Shaping a minibinder against a GAF domain

A tyrosine on a target helix, offering both an aromatic ring and a hydroxyl group, is the landmark of this site. The target is a GAF domain-containing protein from Burkholderiales, and the binder is a 93-residue miniprotein. All structures are computed, and every binding outcome is a prediction from the modelled interface, not a measurement.

Target sequence: MNTQKLDQLRAILRESGIDEGLKFLNELTDHRYTAVYRLHDSVLKNLALYDKAGEVKPEYLAEVPLDVSFCQFVLRDGKFLTSDSARDERLDGHPYKGVMMAYHGVPVSDQRGQLVGTLCHFDLVERNLSDDNYQLLQQAGVVLRDFLATD

Starting binder: MERLRRLMRRIFRIIRKNKERVKFIPFRHLVDFIDGKYTRGSLGYEINARLLRNALKNPRLYFERIAEELPPEDREEFERLLDEYEREYERLQ

In silico complex, binder last:
């Protein structure tokens, strides 16, 4: 099942680019957003963002400091999954608790296995991610290493 | 409640004064929100409204990070206002 979807993702990335790849991943979920961020000097810079509603990418999503992002936990722990941040006690004291409600994030590594960024689904409302779609997202994070620009 | 509003207006005056000095990116977006630059109903409006709600409940949690980037006189007044806000907020609970 996921092998076929990963092959489809690889083909889309090769022929149509990262934005269409994120659309493919996003459309398997109810989450409004799917995005790739690259870590550079303690700031996460957006490489691509798909918005299910089709709005122009907001400026505030272009760059996020690592230490106030949920992505910091992805890079520290190898994932961060929350369906409703307002009820997630791990986020007690976090300024973004209840701001980004759903966040399901995995690491993106380079060819050497170094953690260089994150791939995530997120939303302003509660969303669940199935185990199968979590595994797909995780595997997509590995696939993306071959399609991300270096530097 | 009126006192909390006056304290927060004084805090935001310092914040707005220092918008270009502070490098913390979400800080600038929040200043733009306070200045009315986001369209009501937009995603940016909703995110910043929620973030502001969190900041009003615990200003130190959000603003402590930026205090180190403020000039000394502004930092001293900013921290004093945060202390006073916290005391007043707790009194009203």

Each mutant is compared with the template, the best design so far. Swaps are always in the binder.

What do L43H and N54D do in helix 3? L43 rests against target Y33, Y60 and L124, while N54 hydrogen-bonds to the target backbone at P95 and K97.

Result: A large predicted loss. The mutant cannot be placed reliably, but histidine may suit the hydrophobic patch poorly, and aspartate lacks asparagine's hydrogen-bond donor.

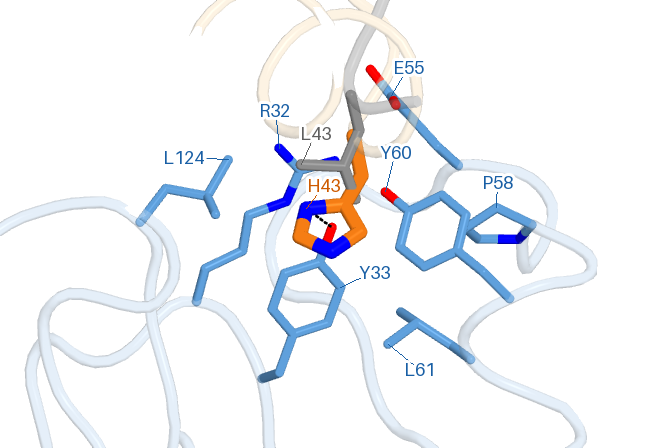
L43H near target Y33, Y60 and L124, with the old side chain gray, the new one orange and target residues blue. Each close-up shows one of several predicted models, with close polar atoms joined by dashes; the text counts only contacts that most of the models share.

How do L43M, E46M and L61Y fare? Binder L43 and E46 both touch target L124, and binder L61, in helix 4, meets target G93 and P95.

Result: The calculation disfavors this mutant and gives no dependable binding geometry. All the new side chains can make hydrophobic contacts, so shape may be the difficulty.

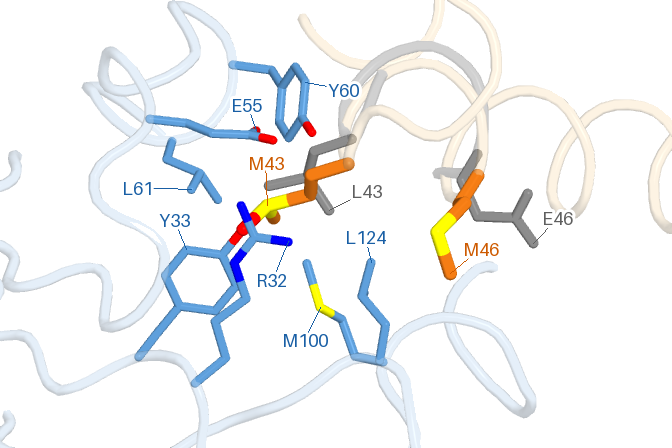
L43M and E46M beside target Y33, Y60 and L124.

What follows from R50F and L51E in helix 3? R50 hydrogen-bonds to the backbone of target V99 and L124, and L51 lies against target Y96 and V99.

Result: The modelled interface deteriorates sharply, leaving the new contacts uncertain. Either swap could explain it: phenylalanine cannot make those bonds, and glutamate brings charge to a nonpolar surface.

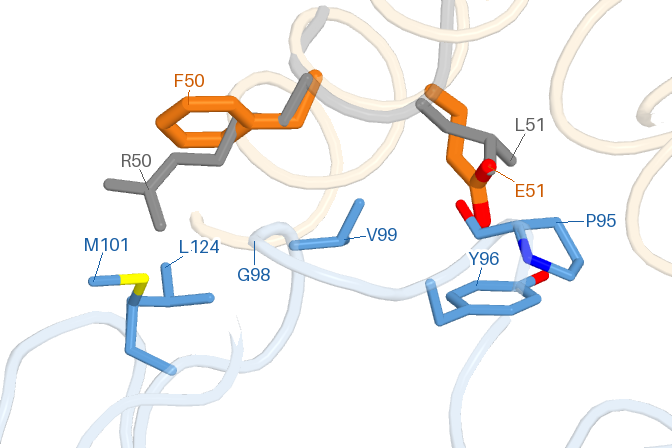
R50F and L51E overlaid on the template's pose, near target Y96, V99 and L124.

What about F24L, E46F and L61Q? F24, in a binder loop, touches target P65 and V68. E46 meets target L124, and L61 meets target G93 and P95.

Result: Strongly disfavored by the calculation, with no trustworthy placement. Shrinking F24 and making L61 polar may both cost packing.

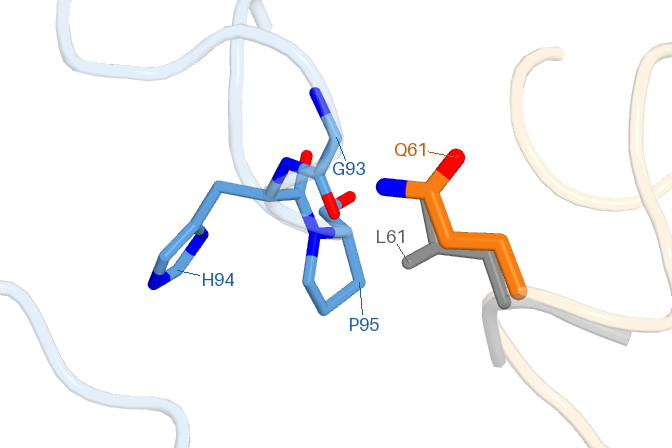
L61Q overlaid on the template's pose, beside target G93, H94 and P95.

How does helix 3 respond to L43K, E46R and R50I? The original residues all contact target L124.

Result: The predicted loss is large and the binding geometry unresolved. Charge beside a hydrophobic patch and removal of R50's hydrogen bonds are plausible causes.

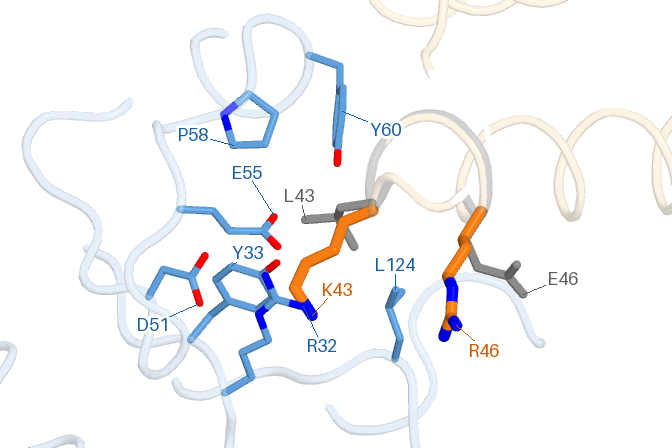
L43K and E46R overlaid on the template's pose, near target R32, Y33 and L124.

What happens with G44E and I47M, also in helix 3? The G44 backbone hydrogen-bonds to target Y60, and I47 sits among target Y60, V99, M100 and L124.

Result: A predicted gain, and this mutant becomes the template. E44 lies against target P58 and Y60, while M47 keeps isoleucine's partners. Glutamate's carbon stem probably adds packing, and flexible methionine may fit more comfortably, but their contributions cannot be separated.

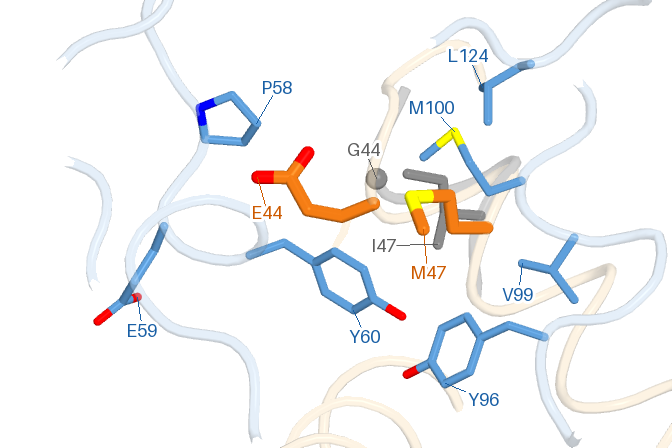
G44E and I47M among target P58, Y60, V99 and M100.

What do F24L, N48Q and Y62F change? F24 now touches target V68, and N48, in helix 3, grazes target Y60. Y62, in helix 4, rests on target P95 and hydrogen-bonds to its backbone.

Result: The modelled interface deteriorates greatly. L24 only brushes target P65, Q48 remains marginal, and F62 keeps the packing without the bond. Binder L43 also loses target P58 and L61. Loosening at several points may explain the outcome.

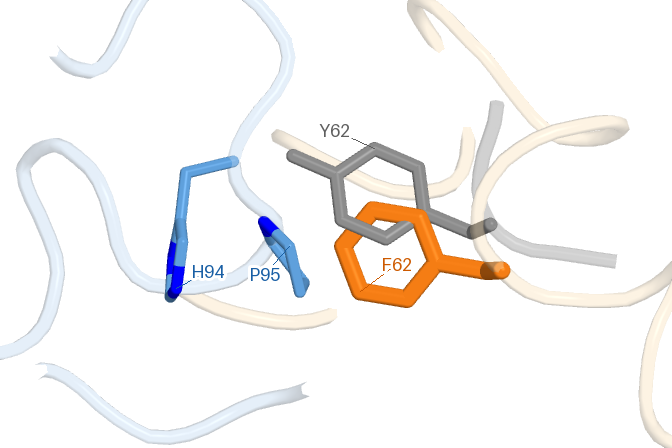
Y62F beside target H94 and P95.

How do K19R and L43T compare with the template? K19, in helix 1, has no lasting target contact, while L43 touches target Y33, P58, L61 and L124.

Result: A predicted loss. R19 stays off the interface, T43 hydrogen-bonds to target R32 and E55, and binder H29 gains a bond to target E59. These polar contacts apparently do not repay leucine's lost packing.

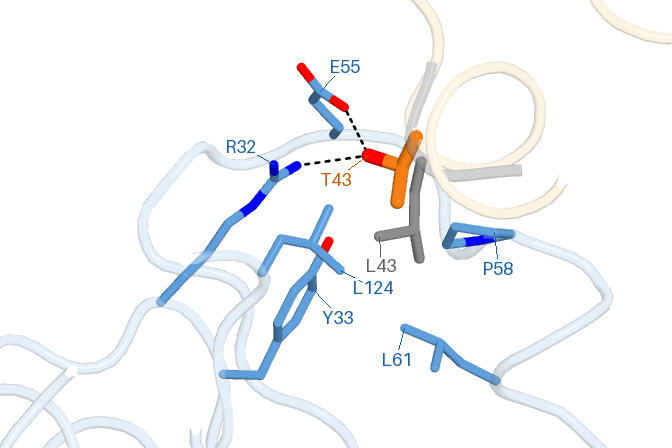
L43T near target R32, Y33 and E55.

What comes of N48G, Y62W and R65K? N48 skims target Y60, Y62 bonds to target P95, and R65, in helix 4, forms a salt bridge with target D67.

Result: The prediction is essentially unchanged, and the template stays. W62 still touches P95, but the hydrogen bond and salt bridge disappear, and M47 loses target Y60 and L124. New contacts may compensate: binder F24 and P26 reach target P95, and binder D32 bonds to target Y60.

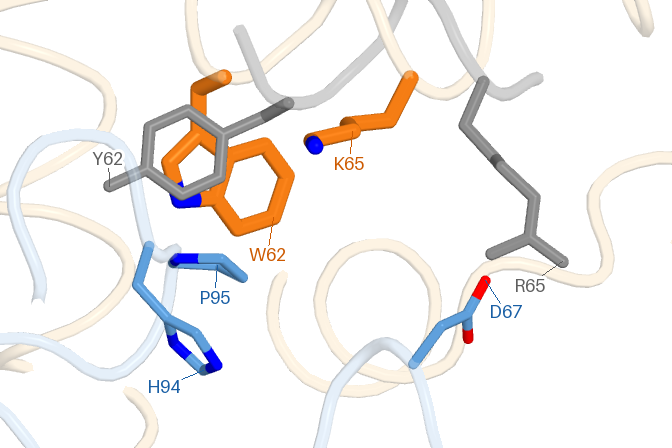
Y62W and R65K near target D67 and P95.

What is the effect of E46Q, N48R and N54S? E46 touches target L124, N48 lies at the edge of target Y60, and N54 bonds to the backbone of target P95 and K97.

Result: The calculation strongly disfavors the mutant and cannot settle its position. Serine may be too short to replace N54's bonds, though the added positive charge could also matter.

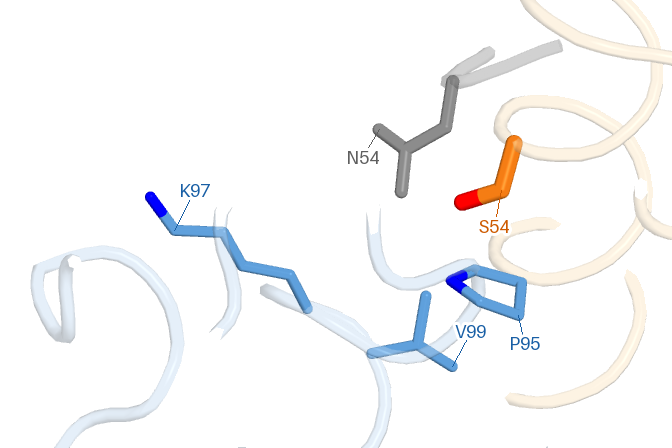
N54S beside target P95, K97 and V99.

Where do F24L, R50S and L61Q lead? F24 contacts target V68, R50 bonds to target V99 and L124, and L61 touches target G93.

Result: To a large predicted loss, without a reliable complex. Serine probably cannot match arginine's reach, although the other swaps also appeared in earlier disfavored mutants.

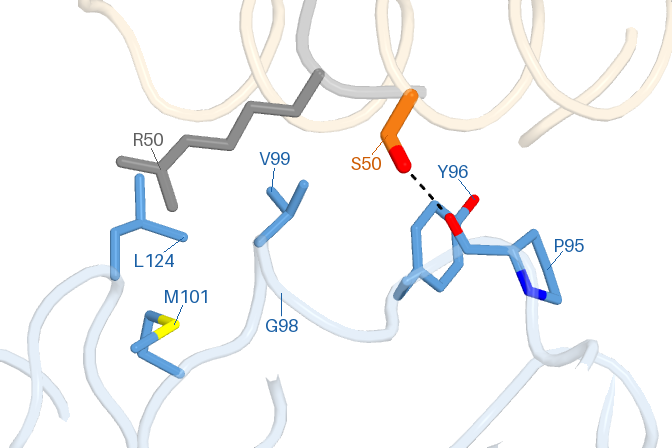
R50S near target V99, M101 and L124.

What if I25Y accompanies L43T? I25, in helix 2, hardly reaches target E63, while L43 occupies the patch around target Y33 and L124.

Result: No appreciable predicted change, so neither swap is kept. Y25 bonds to the backbone of target E63 and covers target P65 and V68, contacts that binder P26 and F24 lose. T43 bonds to target R32, Y33 and E55. Tyrosine's added packing may offset a cost of losing leucine.

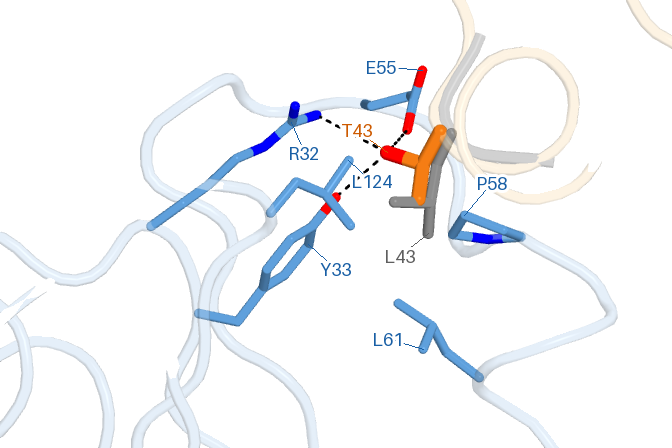
L43T among target R32, Y33, E55 and P58.

How do M47L and R50Y fare? M47 nestles among target Y60, V99, M100 and L124, beside R50's bonds to the target backbone.

Result: Severe deterioration of the modelled interface, with no clear placement. Branched leucine may fit differently, and tyrosine is unlikely to reproduce arginine's bonding.

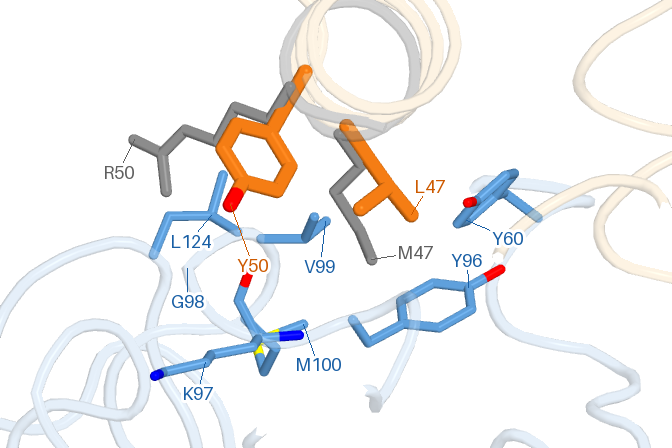
M47L and R50Y overlaid on the template's pose, near target Y60, V99 and L124.

What do E44P and R50E bring? E44 lies against target P58 and Y60, and R50 bridges target V99 and L124.

Result: A large predicted loss, with contacts too uncertain to read. Proline may distort helix 3, and glutamate cannot donate hydrogen bonds to backbone carbonyls.

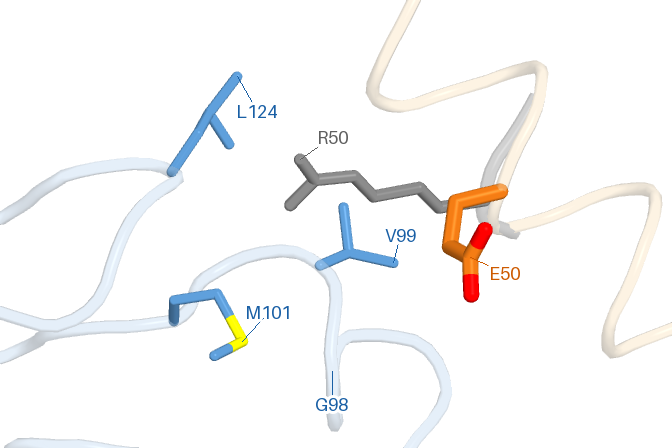
R50E beside target G98, V99 and L124.

What happens with K19R, I25Y and Y62I? K19 has no steady partner on the target, I25 grazes target E63, and Y62 packs against and bonds to target P95.

Result: Strongly favored by the calculation, this mutant becomes the template. Y25 hydrogen-bonds to the backbone of target Y60 and lies against target Y60, V64, P65 and V68. Binder P26 shifts from target P65 to V68, I62 only brushes target P95, and R19 remains uninvolved. Tyrosine filling an underused surface is a plausible explanation, but no mutant tests it alone.

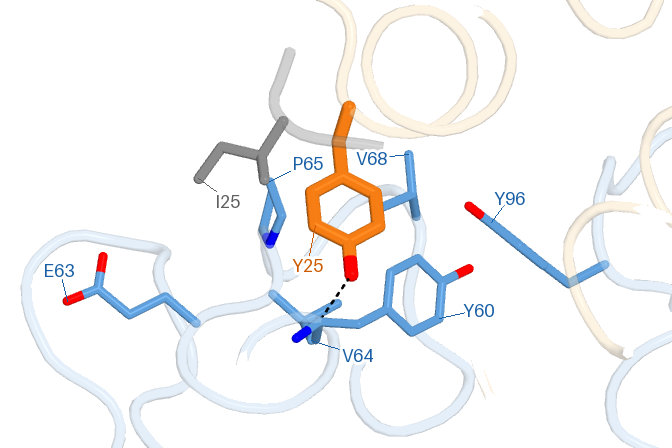
I25Y among target Y60, V64, P65 and V68.

This design is the best overall, carrying K19R, I25Y, G44E, I47M and Y62I for a large predicted gain over the start.

Final binder: MERLRRLMRRIFRIIRKNRERVKFYPFRHLVDFIDGKYTRGSLEYEMNARLLRNALKNPRLIFERIAEELPPEDREEFERLLDEYEREYERLQ

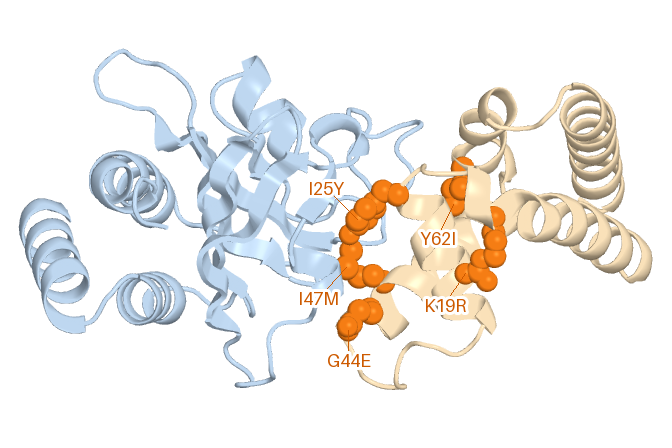
The final complex, with the target pale blue, the binder pale orange and side chains that differ from the start as orange spheres.

The predictions favor a binder that surrounds target Y60, with tyrosine at binder position 25, a side chain that adds packing, such as glutamate, at 44, and methionine at 47. They favor keeping leucine at 43 and 51 against the hydrophobic patches, and phenylalanine at 24 beside target V68. The target's loop backbone appears to want hydrogen-bond donors with sufficient reach: arginine at 50 and asparagine at 54.

Binder Y62's hydrogen bond and R65's salt bridge seem dispensable. The calculations argue against replacing R50 or N54, shrinking F24, or putting charge at 43 or 51, although each of these lessons is inferred from swaps made in combination.